User: My target is a Phage-Barnase-EndoU-ColicinE5/D-RelE like nuclease 3 domain-containing protein, possibly just one domain of it. Where does my 66-residue minibinder sit on it?

Target: MEFATVAKPGAISKVTGVDVRGFRHAVSNQSISHTLKRHGNPKVEAPRGQIAVTPKDFEKLPQIVRLGTVHAPEPHKSLLPRFVIKAEIDGIGYHYVGDVKAGKRRLDMVSLRMKKGSW

Starting binder: MSPREARTEAAQATDLLIFLTQYLIDGNERLLAAGKAKEPRRTRRTVKALKAEKKAVKKKLARILS

Computed backbone of the complex, before any changes:
């Protein structure tokens, strides 16, 4: 599901080496399932200093990709170009991981993490 | 941000919630159909609640777009 046109194409292009002007941000059932499985348990997230992601938190995705700052990814195994968007909304810090699907002109959400304050 | 852009963003956020709610409905209904739900009565109640939530979120979307 596509949910936004890229707001900061220059910043994402710089981090990824791909010209992403006009690309669409998207989320999939698989990326939602992965995020909720990995980051949706408060008993797991609280010891990490993190807040468990709930289904309602995905309402923030358009604001996150519009407002957030673009960063290089952490070490990762993905063969796709990757970027991180960090945003703080109402005192909650979001860490959004995206991959570039250049052939589809798409920026796919990989995962979402949350904590109080800034990442 | 213009009022039109804010309305578009709110509509996209609400549409995402509809998409996610449908994903949860489909997942639970697959478990019921396969006979794999650990607590089938509770799973059926969850599906009913999710369908009611989907209906409410669809009403919210209609209000945003009106």
């Amino acid at each position: 599901m596509e949910f936004a046109t890229v707001a900061k194409p220059g910043a994402i292009s710089k981090v990824t080496g791909v010209d992403v002007r006009g690309f669409r941000h998207a989320v999939s059932n698989q990326s939602i399932s992965h995020t909720l499985k990995r980051h949706g348990n408060p008993k797991v997230e609280a010891p990490r200093g993190q807040i468990a992601v709930t289904p309602k938190d995905f309402e923030k995705l358009p604001q996150i990709v519009r407002l957030g700052t673009v960063h290089a990814p952490e070490p990762h195994k993905s063969l796709l170009p990757r970027f991180v968007i960090k945003a703080e909304i109402d005192g909650i810090g979001y860490h959004y991981v995206g991959d570039v699907k250049a052939g589809k002109r798409r920026l796919d959400m990989v995962s979402l993490r949350m904590k109080k304050g800034s990442w | 941000m213009s009022p039109r852009e804010a309305r578009t963003e709110a509509a996209q956020a609400t549409d995402l919630l509809i998409f996610l709610t449908q994903y949860l409905i489909d997942g639970n209904e697959r478990l019921l159909a396969a006979g794999k739900a650990k607590e089938p009565r509770r799973t059926r109640r969850t599906v009913k609640a999710l369908k009611a939530e989907k209906k409410a979120v669809k009403k919210k979307l209609a209000r945003i777009l009106s």

Expert: The site combines target helix residues, including I32, S33, P55, F58, E59, P62 and R66, with strand residues such as M1 and F3. The binder lays its first helix across them. All structures here are computed, and every verdict on binding is a prediction from a modeled interface, not a measurement.

User: Take the start as the working design, and compare each variant with whichever design holds that place. Would the binder edit F19L help or hurt the interaction?

Expert: Hurt, by prediction. F19, on the first helix, rests against target M1, S28 and I32. The leucine variant has no reliable placement, so its contacts are unknown. Perhaps a smaller side chain cannot cover the patch that the ring spans.

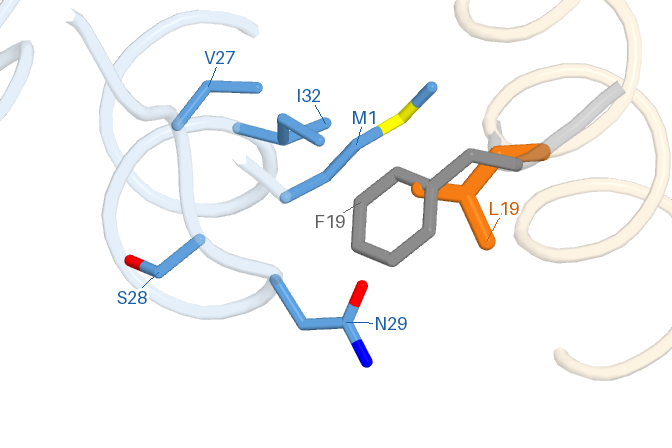
F19L beside target M1, S28 and I32, with the old side chain gray, the new one orange and target residues blue. Dashes in these pictures mark polar contacts in a single prediction; the text goes by what most predictions agree on, which may be fewer bonds.

User: Rate Q12R as positive, negative, or null for affinity.

Expert: Null, the prediction suggests. Binder Q12 lies against target F3, whereas arginine gives up that contact and sits near the like charge of target R24. Both changes sound unfavorable, so the contacts don't explain the tolerance. Q12 stays.

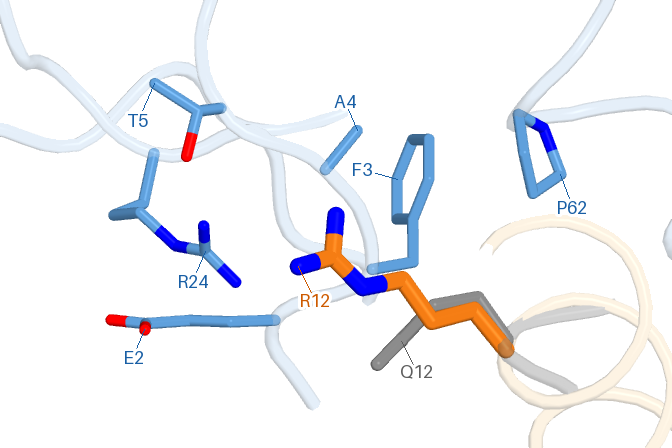
Q12R with target F3, A4, R24 and P62.

User: Does L17P reduce how well the binder holds onto the target?

Expert: No, the predicted hold is about the same. Binder L17 leans on target E59, which proline only grazes. The pose shifts, parting binder M1 from target R66 and binder E9 from target P62 and Q63. Proline also tends to disturb helices, so it is unclear why no cost appears. The edit is not kept.

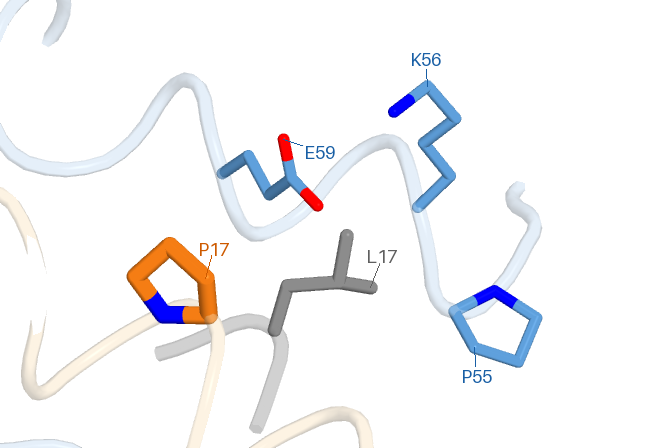
L17P near target P55, K56 and E59.

User: Would E9R help or hurt?

Expert: Hurt, and the predicted loss is large. Binder E9 nestles against target P62 and Q63 and forms a salt bridge with target R66. With arginine, no dependable pose emerges. A likely reason is that reversing the charge turns attraction to R66 into repulsion.

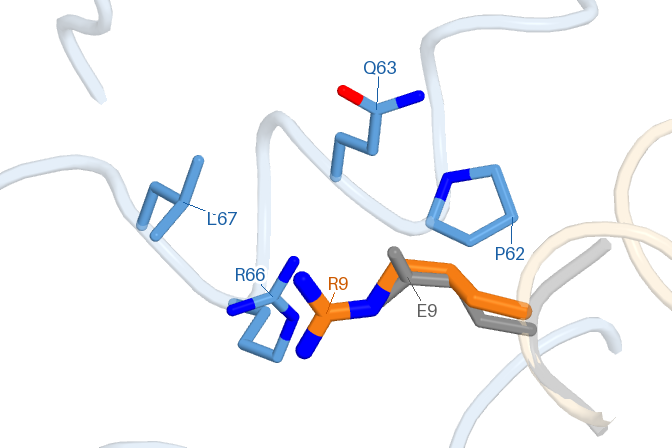
E9R laid onto the earlier design's pose, with target P62, Q63 and R66.

User: How do you rate F19V for affinity: positive, negative, or null?

Expert: Negative, as modeled. The variant cannot be placed with confidence, leaving open what becomes of the contacts with target M1, S28 and I32. Valine and leucine are both hydrophobic and both fall short, which suggests that the ring's size or flat shape matters.

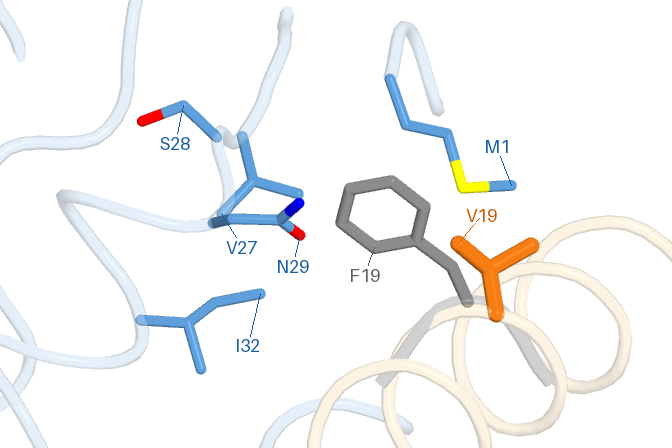
F19V among target M1, V27, S28 and I32.

User: Does T8E loosen the binder's hold?

Expert: No, the hold is expected to be essentially unaffected. Position 8 is on the first helix, but neither threonine nor glutamate touches the target steadily, so the added charge presumably has no partner. The working design keeps T8.

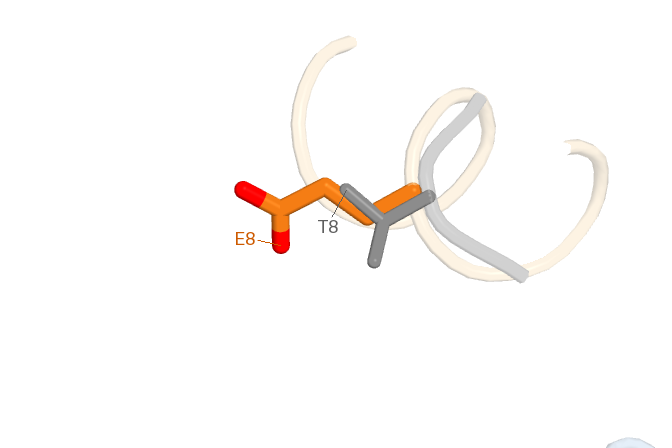
T8E, with no target residue close enough to be drawn.

User: Would D15M help or hurt the interaction?

Expert: Neither, really, in the prediction. Binder D15 sits against target M1, and methionine merely brushes it. The longer, greasier side chain seems to find nothing extra to bury itself against, and D15 remains.

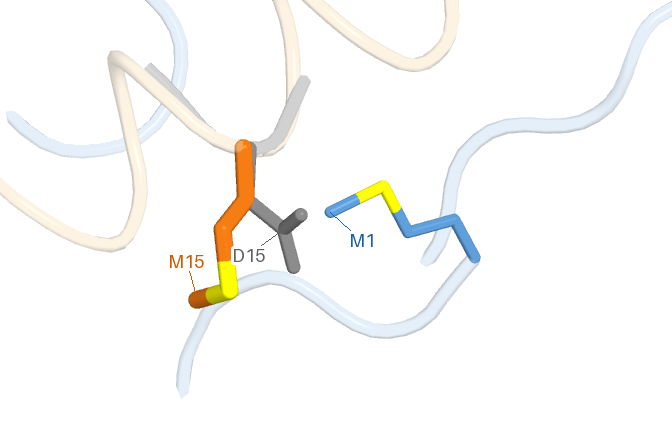
D15M next to target M1.

User: Is E9Q positive, negative, or null for affinity?

Expert: Negative, by prediction. Glutamine is about the size of glutamate but neutral, so it cannot form the salt bridge with target R66. That is a plausible cause, though the variant has no trustworthy pose to confirm it.

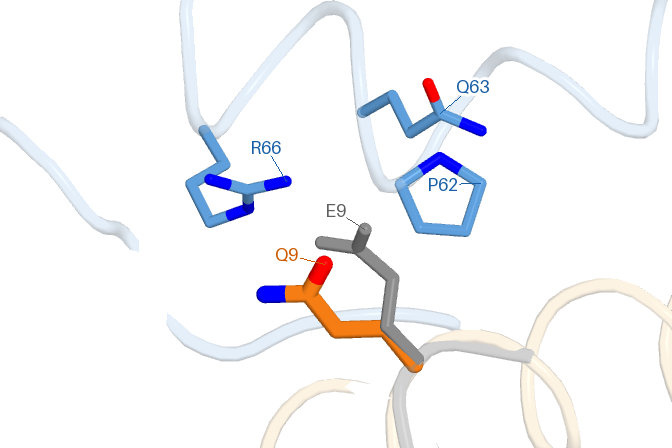
E9Q superimposed on the earlier design's pose, beside target P62, Q63 and R66.

User: Does L20I reduce the hold on the target?

Expert: No, the predicted hold becomes far firmer. Binder L20 meets target I32, P55 and F58, while isoleucine meets just I32 and F58. No new partner explains the gain. Isoleucine branches closer to the backbone, and that shape may fit this hydrophobic patch more snugly. The L20I variant becomes the working design.

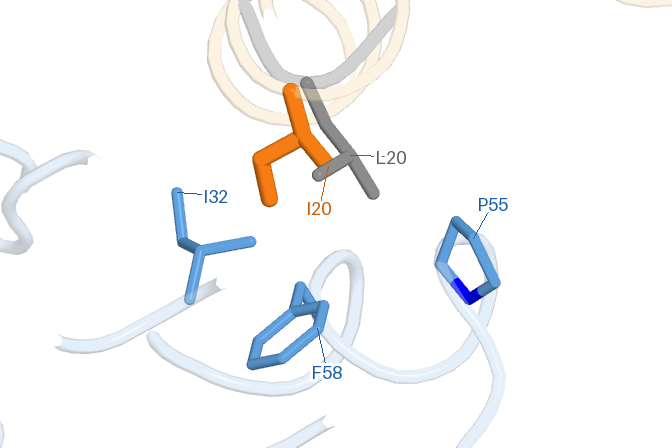
L20I with target I32, P55 and F58.

User: On that background, would E9F help or hurt?

Expert: It is predicted to hurt. Phenylalanine still lies against target P62, Q63 and R66, but the salt bridge from position 9 is gone. Elsewhere, binder E5 pairs with target R66 and binder Y23 gains a hydrogen bond to target S33, while binder M1 leaves R66 and binder Q12 leaves target F3. The new interactions apparently don't repay the losses, so E9 stays.

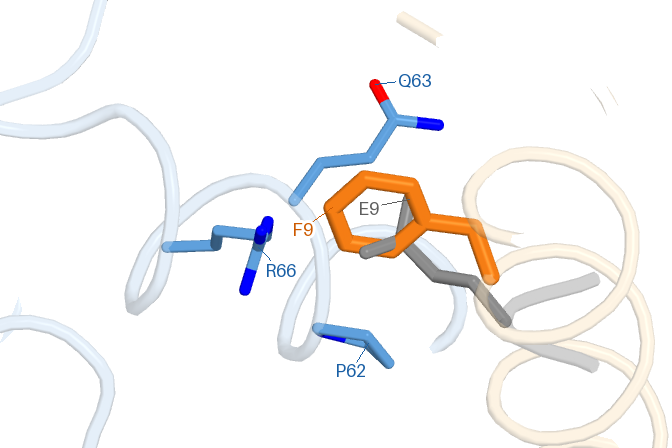
E9F beside target P62, Q63 and R66.

User: Rate E9Q for affinity again, now with I20 in place.

Expert: Strongly negative, as computed. Glutamate touches target P62, Q63 and R66 and pairs with the arginine's charge, whereas the glutamine variant again lacks a reliable pose. Losing on both backgrounds strengthens the inference that the charge matters.

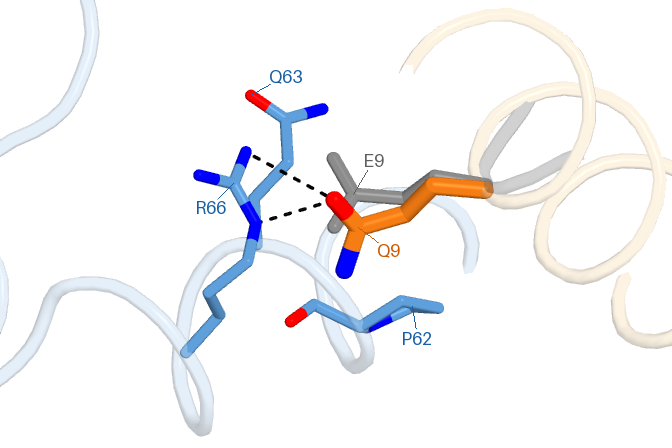
E9Q with target P62, Q63 and R66.

User: Does E9D weaken the hold?

Expert: Yes, the predicted hold is greatly reduced. Aspartate keeps the salt bridge with target R66 but loses the close packing against P62, Q63 and R66. Binder L16 also parts from target L61, and binder I20 from target I32. Charge alone therefore seems insufficient. Glutamate's extra methylene may let it reach R66 while the rest of the helix stays seated.

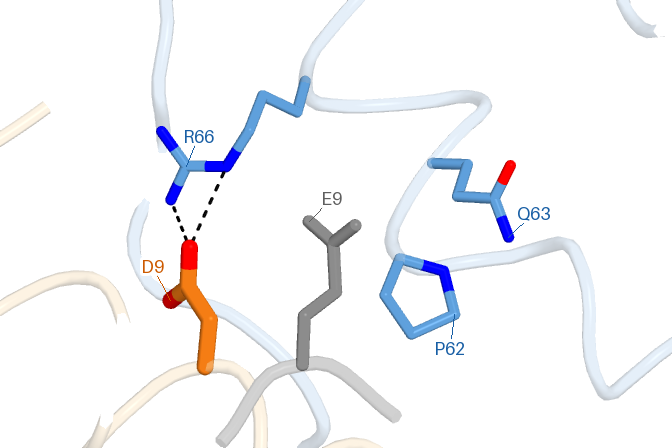
E9D near target P62, Q63 and R66.

User: Would L16I help or hurt the interaction?

Expert: Help, according to the prediction. In the working design, L16 contacts target M1, F3 and L61. Isoleucine keeps those and adds target F58 and P62, while binder Q12 picks up target A4. It probably fills the hydrophobic space between the target's strand and helix more fully. L16I joins L20I in the working design.

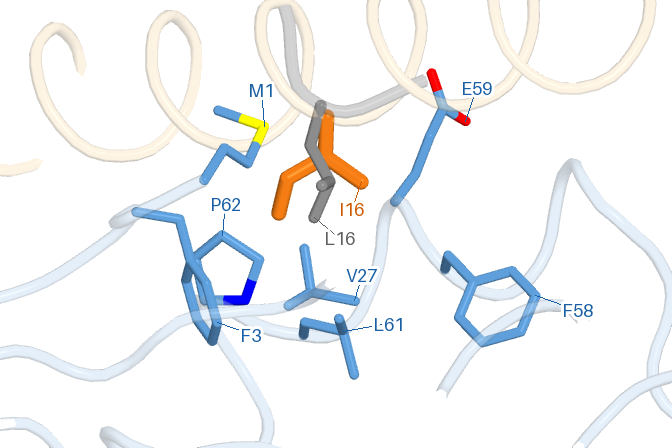
L16I among target M1, F3, F58, L61 and P62.

User: Rate L17K as positive, negative, or null for affinity.

Expert: Positive, as modeled. Like leucine, lysine lies along target E59, but it also comes near the positive target K56, and binder Q12 loses both its packing against target F3 and its hydrogen bond to that residue's backbone. These contacts don't explain the gain. Lysine may suit the acidic E59, although no salt bridge appears. L17K is carried forward.

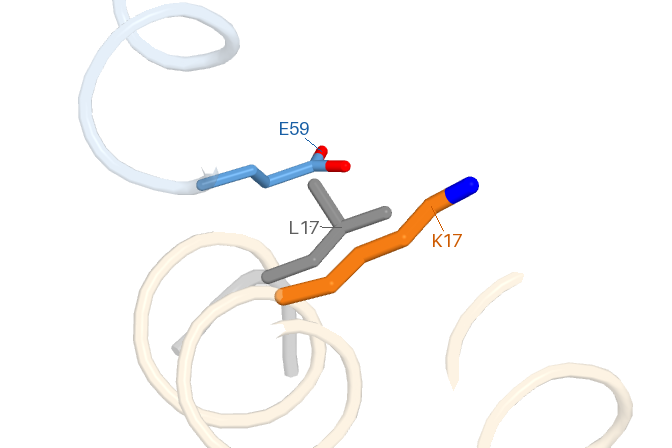
L17K alongside target E59.

User: Does Y23A reduce how well the binder holds on?

Expert: Yes, the expected hold drops sharply. Binder Y23 covers target N29, I32 and S33 and hydrogen bonds to S33, whereas alanine scarcely reaches N29. Binder I20 also loses target I32, and binder L24 loses target P55. Further along, binder Q12 regains its contacts with target F3 and binder I16 meets target M1, without making up the difference. The tyrosine likely anchors its end of the helix, and it stays.

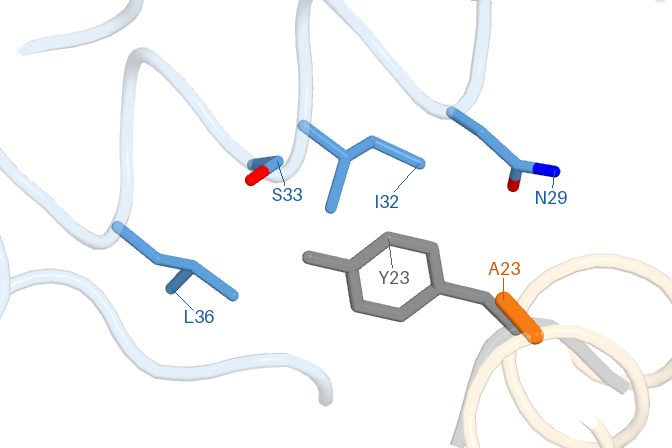
Y23A with target N29, I32, S33 and L36.

User: Would D15M help or hurt the present working design?

Expert: Neither, really, with predicted binding about level. Methionine again only skims target M1, where aspartate makes fuller contact. Binder I16 gains a contact with that same residue, to no clear benefit, so the edit is left out.

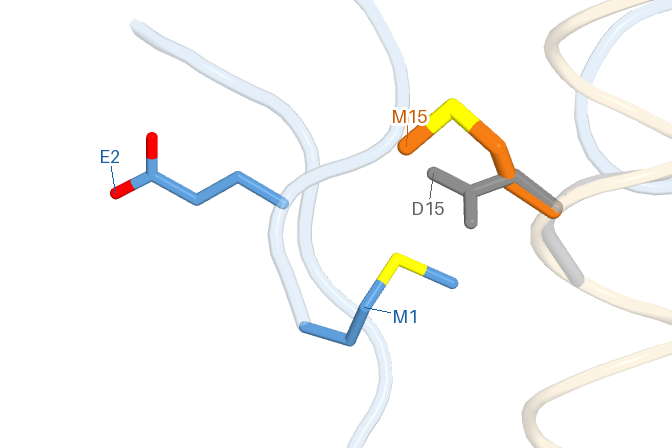
D15M near target M1 and E2.

User: Which design ranks best overall?

Expert: The one carrying L16I, L17K and L20I, which is predicted to bind far better than the start and has a confidently modeled interface.

Its sequence: MSPREARTEAAQATDIKIFITQYLIDGNERLLAAGKAKEPRRTRRTVKALKAEKKAVKKKLARILS

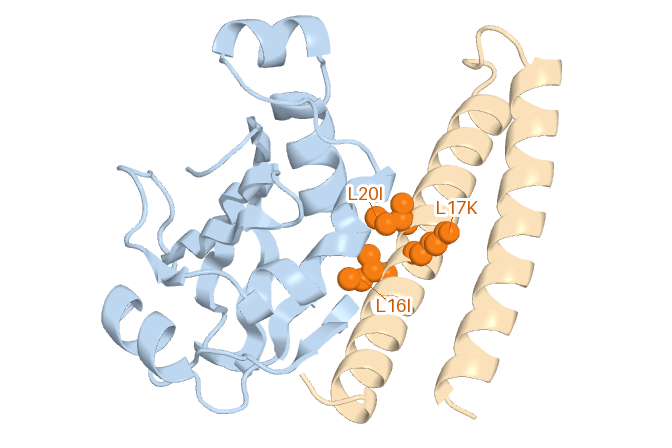
The whole final complex, with the target pale blue, the binder pale orange and side chains that differ from the start as orange spheres.

User: What does this target want from a binder?

Expert: The predictions favor a helix with a closely fitted hydrophobic face. Isoleucine outranks leucine at binder position 16, against target F3, F58, L61 and P62, and especially at 20, against target I32, P55 and F58. Beside these, they favor aromatic rings: phenylalanine at 19, over target M1, V27, S28 and I32, and tyrosine at 23, which both packs and hydrogen bonds to target S33.

Among charged residues, they favor glutamate at binder position 9, apparently for having both the charge and the reach to pair with target R66, and lysine at 17 beside target E59, for less certain reasons. The edits at binder positions 8, 12 and 15 make little predicted difference. What they argue against is shrinking F19 or Y23, and reversing, neutralizing or shortening E9.